A nanobody against a putative PadR family regulator

The starting design was a 113-residue nanobody set against the helices and strands of a putative PadR family transcriptional regulator from Bacillota. All structures and binding outcomes here were computed rather than measured, and they may be mistaken.

Target sequence: MVEGEMLKGVLKILVLKLISNEDLYGYALVKKLTQQSDGLVTIKEGTLYPILHSFEQSKDVSSYWQESETGRKRKYYQITEQGKETLKELITKWRQLETATNNVLGG

Starting nanobody, numbered sequentially rather than by an antibody scheme: QVQLVESGGGLVQPGRSLRLSCAASGYIEVIDEMAWYRQAPGKQRELVASIFFEGDTDYADSVKGRFTISRDNGKNTVYLQMNSLKPEDTAVYYCNVNDDEYWGQGTQVTVSS

Folding the sequences together gives this model.
Amino acid sequence: MVEGEMLKGVLKILVLKLISNEDLYGYALVKKLTQQSDGLVTIKEGTLYPILHSFEQSKDVSSYWQESETGRKRKYYQITEQGKETLKELITKWRQLETATNNVLGG
Amino acid sequence: QVQLVESGGGLVQPGRSLRLSCAASGYIEVIDEMAWYRQAPGKQRELVASIFFEGDTDYADSVKGRFTISRDNGKNTVYLQMNSLKPEDTAVYYCNVNDDEYWGQGTQVTVSS
Repeated sequence: MVEGEMLKGVLKILVLKLISNEDLYGYALVKKLTQQSDGLVTIKEGTLYPILHSFEQSKDVSSYWQESETGRKRKYYQITEQGKETLKELITKWRQLETATNNVLGG
Repeated sequence: QVQLVESGGGLVQPGRSLRLSCAASGYIEVIDEMAWYRQAPGKQRELVASIFFEGDTDYADSVKGRFTISRDNGKNTVYLQMNSLKPEDTAVYYCNVNDDEYWGQGTQVTVSS
């Protein structure tokens, strides 16, 4: 499992990317992150919700409530058009970091 | 796999109060939503109240103004403060997390004069 300071810089990108593929509620987002990373990456509530809140404040993500079949409400997060542009920028910056890191490490 | 332990039930007179608690443990990556359900004999299990990690709540109409749900995120514990209890509140109370299939044994609340 990849953890700690190395991971913090990419979690925002991964969260926004997953939301860009489909509207997700928090628990489903964590499950997809863990599944798609083959268990190498996960995220806890104390990190997840500040990230989601930050994206809502910046208008990159919006949210809505939907009732489940058991009658419980779920808060879904949806990427906005602005969020799609933000995601492009974040991926570009990640690719630049990837290149720089590989150049220094010899890769 | 989540383990849920409800407590705080009992026999009380109408108009009195009880405080239920439920601790969640086990292999839990995230606890987003916690909820209380109840089931009276011969009735379907019904949602009583729910609360999200960031504090948003929802209540069944029959308990609004009388019950208060709260949670302690540091202990993965949800509480139900039940005031002004009525005989109609008599049921086994269950907690649930993330709208998942796992249930505990529940705690009996009996309101009778």

CDR1 lay on the helices, with V30 against target V30 and E45, the I31 backbone hydrogen-bonded to target E45, and D32 to target Y49. In CDR2, F53 and E54 also met target Y49, while F52, D56 and D58 covered target W65 and K73. Binder E33, Y37, L47, N96 and D99 surrounded target R72, and N98 rested on target Y27. Each round mutated the best design so far, the parent, and was compared with it.

The first round tried V30P, and the predicted outcome was a loss. This CDR1 valine had rested on target V30 and E45, but the mutant could not be placed reliably. Proline restricts the backbone and may have distorted the loop.

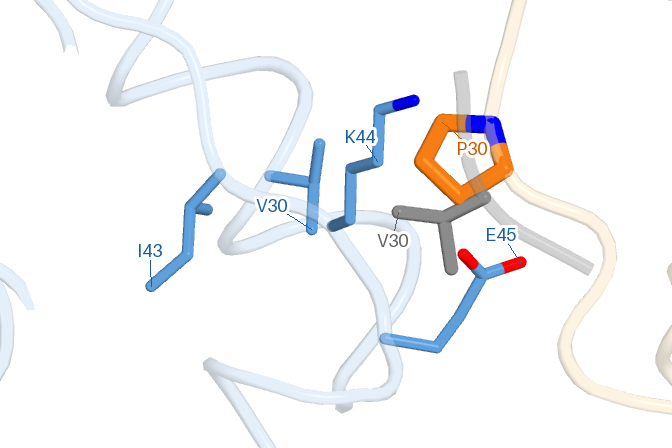
V30P near target V30, K44 and E45, with the old side chain gray, the new one orange and target residues blue. Dashes in these pictures mark polar contacts in a single prediction; the discussion ignores those that don't recur across predictions.

With V30R and D32I together, predicted binding was weaker. One put a long, charged side chain against target V30, and the other removed the group that hydrogen-bonded to target Y49. The complex was too uncertain to show which mattered.

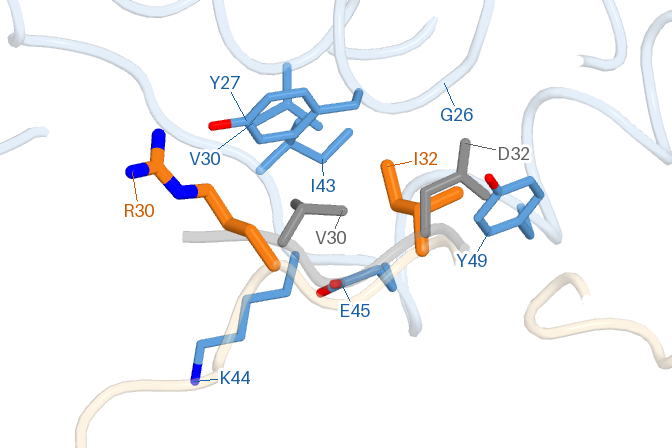
V30R and D32I near target Y27, V30, E45 and Y49.

The sequence containing D32W and N96Y was predicted to bind more loosely. Small polar residues in CDR1 and CDR3, hydrogen-bonded to target Y49 and R72 respectively, had become large aromatics. Crowding was plausible, though there was no dependable model to check.

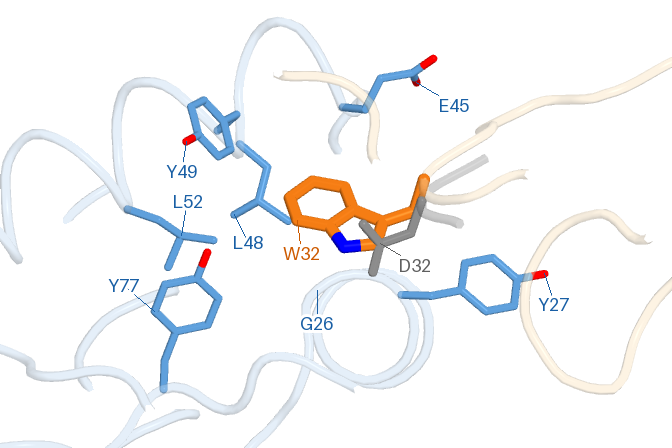
D32W near target Y27, E45 and Y49.

V30I came next, a predicted gain. Isoleucine kept the valine's contacts with target V30 and E45 and also reached target Y27 and K44. The extra carbon probably filled spare room while preserving the branched, nonpolar shape. This became the parent.

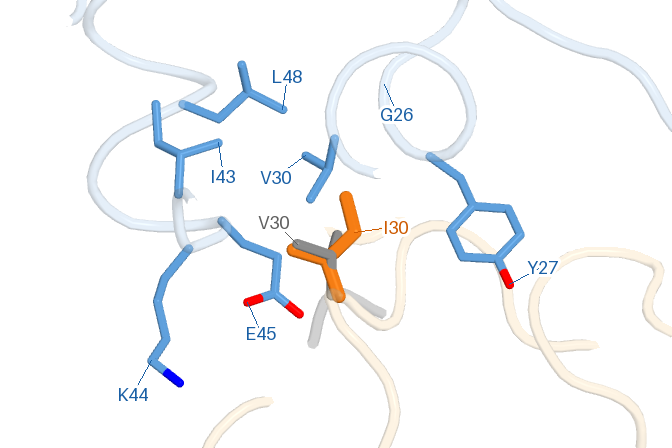
V30I among target Y27, V30, K44 and E45.

After S50D and N98Y, predicted binding was far weaker. S50 in CDR2 had made no consistent contact with the target, while N98 in CDR3 had lain against target Y27. Either the new charge or the larger ring could have been responsible, and the unresolved pose offered no clue.

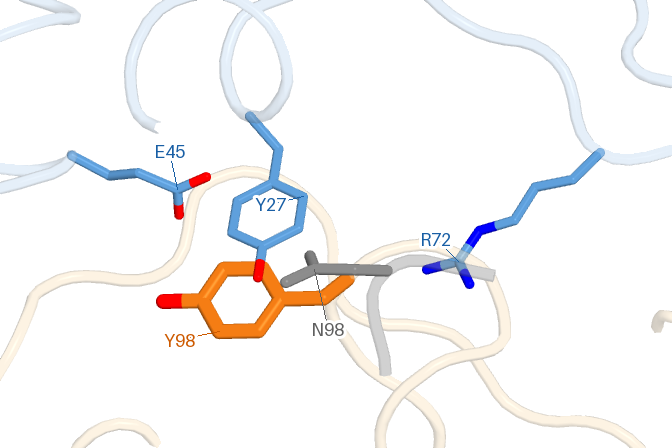
N98Y near target Y27, E45 and R72.

The I30A mutant was expected to bind more loosely. Alanine still touched target Y27, V30 and E45 but no longer reached K44, and a new contact between binder D32 and target Y27 did not compensate. A methyl group seemed too small for this space, so isoleucine stayed.

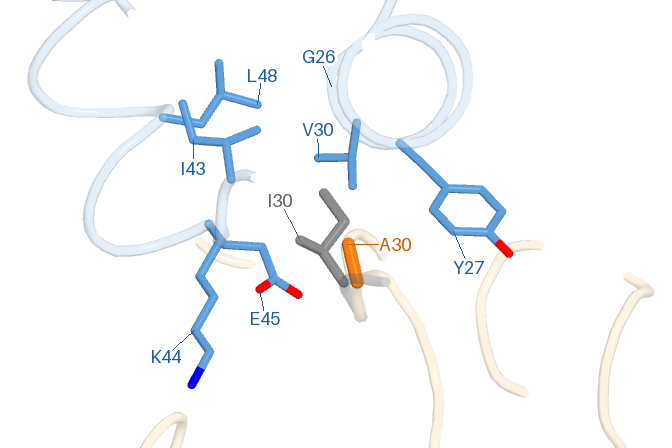
I30A among target Y27, V30, K44 and E45.

For D56T in CDR2, the computed outcome was a loss. Threonine lay against target W65 as aspartate had, but binder E54 came away from target Y49. Branching close to the backbone may have shifted the loop.

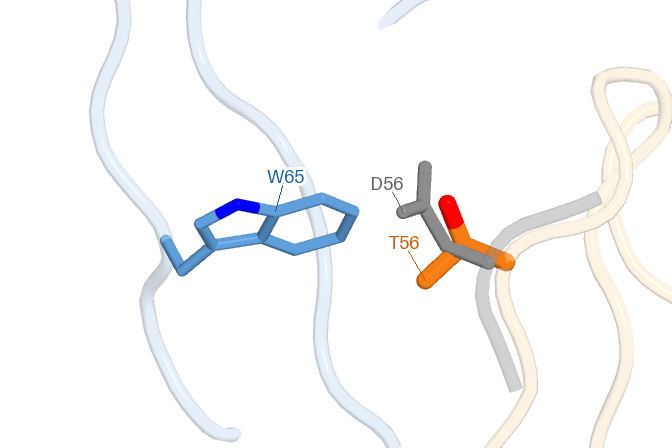
D56T beside target W65.

Predicted binding after E54Y was far weaker. In the parent, this CDR2 glutamate touched target Y49 and H53 and hydrogen-bonded to the histidine. No trustworthy arrangement emerged for the mutant, but a rigid, neutral ring was probably a poor substitute for a flexible acid.

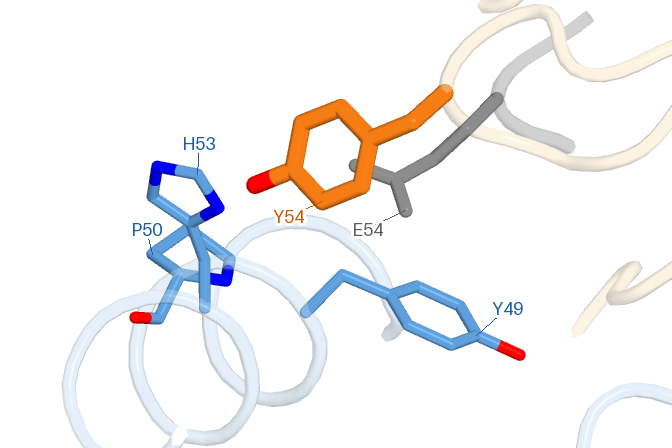
E54Y near target Y49, P50 and H53.

The design with D32Y and F52L was modelled as a looser binder. Y32 lay against target Y25 and Y27, giving up the hydrogen bond to Y49, and L52 in CDR2 kept target W65 but lost K73. Binder E101 gained a hydrogen bond to target Y27, while I30 lost target K44. The new contacts apparently fell short of the old, though neither mutation could be singled out.

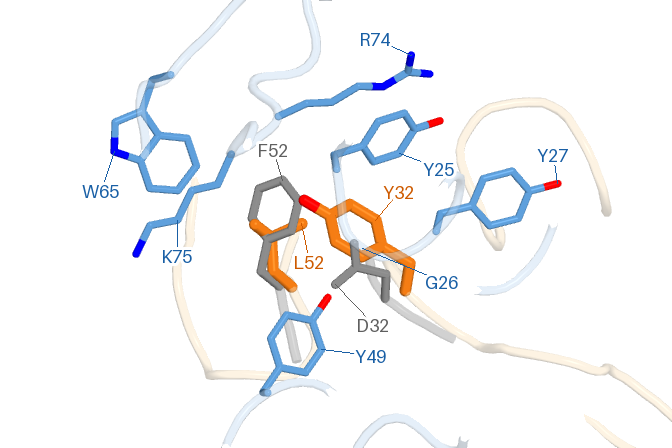
D32Y and F52L near target Y25, Y27, Y49 and W65.

E54D gave a predicted loss. The shorter acid left target Y49 and H53 and only grazed W65. Binder F53 lost target E45 and D56 lost target W65, while I30, F53 and R71 found new partners in target Y49, K75 and E45 respectively. Since the charge was unchanged, glutamate's reach was probably important.

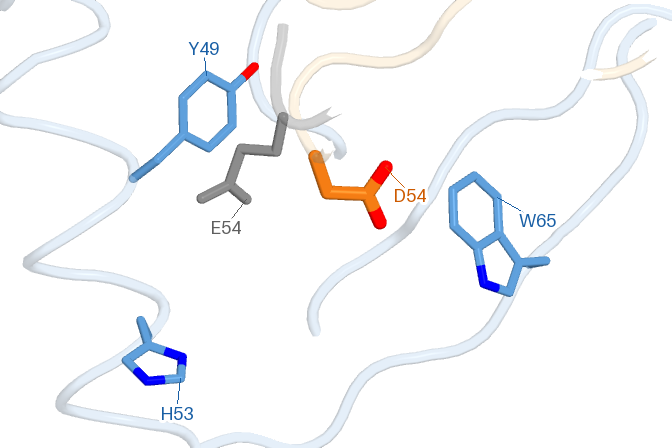
E54D near target Y49, H53 and W65.

With E54R and N96W, computed binding was far weaker. The pair reversed the charge facing target H53 and put a bulky indole where asparagine had hydrogen-bonded to target R72. Both could have been disruptive, but the placement was too doubtful to say how.

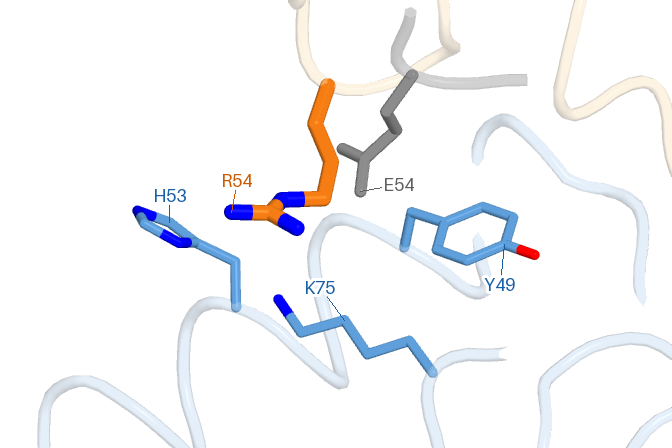
E54R near target Y49, H53 and K75.

The sequence carrying I31K and A35M, both in CDR1, was predicted to bind much more loosely. K31 kept the backbone hydrogen bond to target E45, but M35 only brushed target R72, which alanine had sat against. Binder E33 and Y37 also lost their packing with that arginine, and I30 lost target K44, although E29 gained a hydrogen bond to target T34. Methionine may have crowded the arginine's site, but lysine's share was unknown.

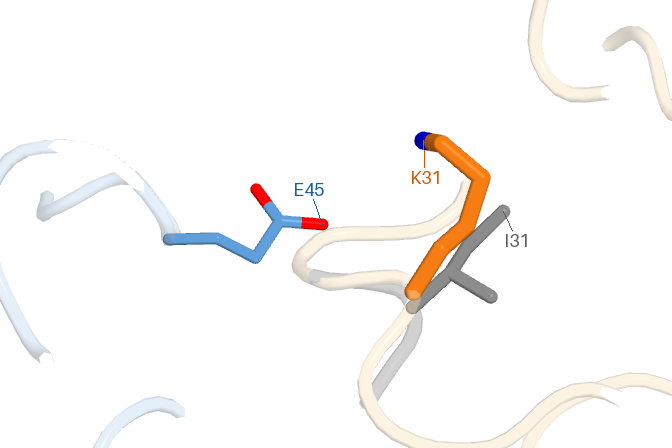
I31K beside target E45.

I31M alone was a predicted loss. The backbone bond to target E45 again survived, yet I30 lost target K44 and D99 lost its hydrogen bonds to target S68 and T70. Binder E29 and E101 picked up bonds to target T34 and Y27 respectively. Such scattered changes suggested that isoleucine helped set the loop's shape.

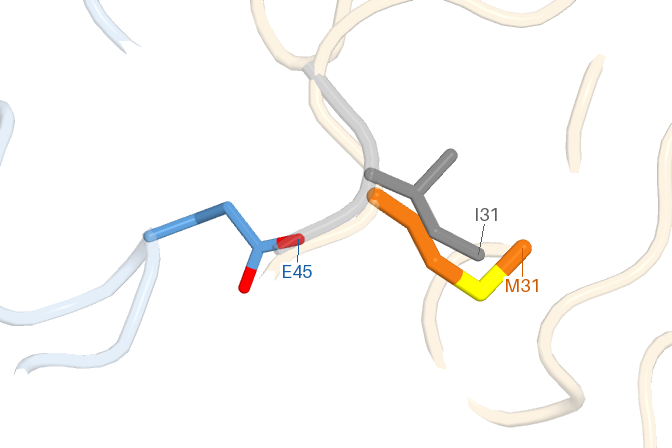
I31M beside target E45.

After E29L and F53Y, predicted binding was stronger. E29 in CDR1 had touched target V30, whereas leucine lay against target Y27, K31 and T34 and made a backbone hydrogen bond to K44. Y53 kept the phenylalanine's contacts with target E45 and Y49. Leucine plausibly suited the nonpolar parts of those helical side chains, but it was never tested alone. Both mutations were carried forward.

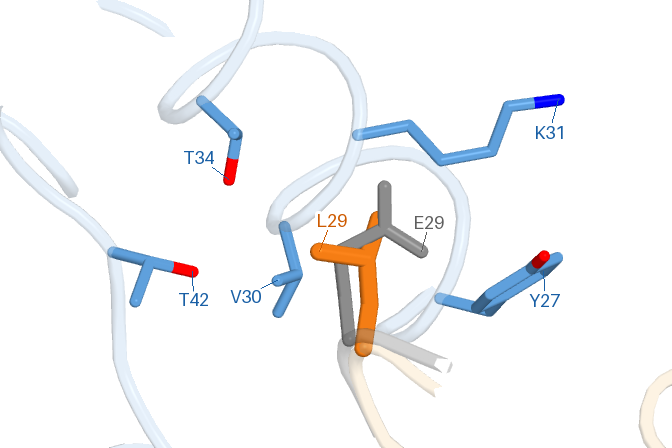
E29L near target Y27, V30, K31 and T34.

Y53D with D58A produced a large predicted loss. The first replaced a ring with an acid beside target E45, inviting repulsion, and the second removed the parent's salt bridge to target K73. With no credible pose for the mutant, these explanations remained inferences.

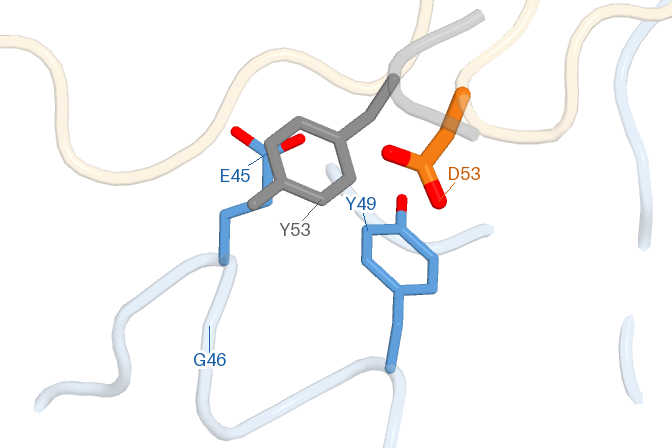
Y53D near target E45, G46 and Y49.

Binding with E54Y and D58H was computed to be far weaker. Y54 touched target Y49 and hydrogen-bonded to its backbone but abandoned H53. H58 lay against target W65 and K73 without the salt bridge, and binder L29 lost target T34. E54Y had already fared badly alone, so the cost of the histidine was unclear.

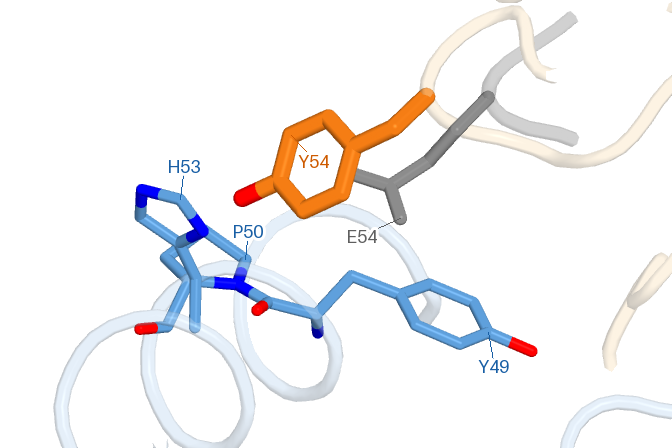
E54Y near target Y49, P50 and H53.

The sequence containing E33S and N56 in place of D56 (D56N) was predicted to bind more tightly. S33 traded a salt bridge with target R72 for a hydrogen bond, and N56 stayed against target W65. Framework Y37 gained a hydrogen bond to target T70, while D32 lost one to the target Y27 backbone and D99 no longer packed against target T70. Shedding acids may have eased the burial of charge, though the contacts gave no clear explanation. The pair joined the parent.

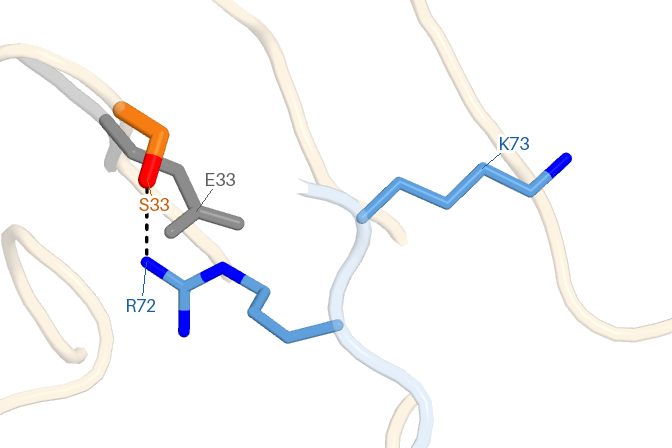
E33S beside target R72 and K73.

E54R on its own was a predicted loss. Arginine made only glancing contact with target Y49 and none with H53, and binder N56 came off target W65. New contacts from I30 to target Y49 and from Y37 to target T70 did not offset this. Like tyrosine and aspartate, arginine failed to reproduce glutamate's hydrogen bond to the histidine.

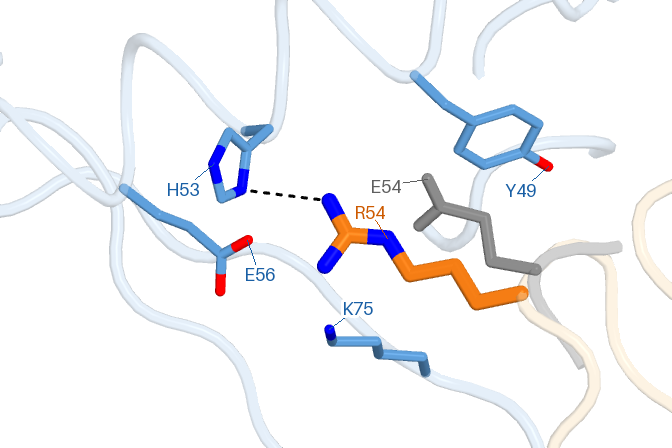
E54R near target Y49, H53, E56 and K75.

The best design therefore carried E29L, V30I, E33S, F53Y and D56N. Its interface was modelled with confidence, and its predicted binding was far better than that of the start.

Final nanobody: QVQLVESGGGLVQPGRSLRLSCAASGYILIIDSMAWYRQAPGKQRELVASIFYEGNTDYADSVKGRFTISRDNGKNTVYLQMNSLKPEDTAVYYCNVNDDEYWGQGTQVTVSS

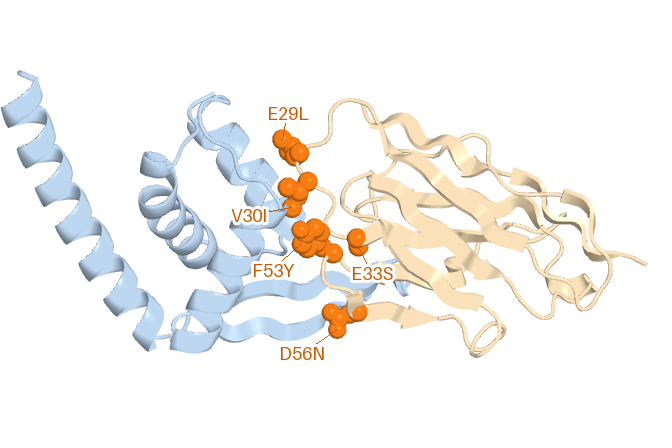
The final complex, with the target pale blue, the binder pale orange and side chains that differ from the start as orange spheres.

On this target, the predictions favored nonpolar CDR1 side chains against the helices. Isoleucine at binder position 30, among target Y27, V30, K44 and E45, was the clearest case, outdoing valine, alanine and proline. Isoleucine was also preferred at 31, whose backbone bonded to target E45. Leucine at 29 fitted against target K31 and T34, though its support came only from a paired change.

Around target Y49 and H53, the models favored glutamate at 54, where a shorter acid, a ring and a positive charge all did worse. They also supported keeping aspartate at 32, aromatics at 52 and 53, and aspartate at 58 opposite target K73, although those positions were only changed in pairs. Beside target W65, asparagine at 56 was compatible with a predicted gain, while threonine was one to avoid.

Target R72 was best accommodated by compact S33, A35 and N96, alongside framework Y37 and L47, with D99 bonding to target S68, T70 and R74. Every pair that added bulk at binder 32, 35, 96 or 98 lowered predicted binding, so the models favored leaving those positions small.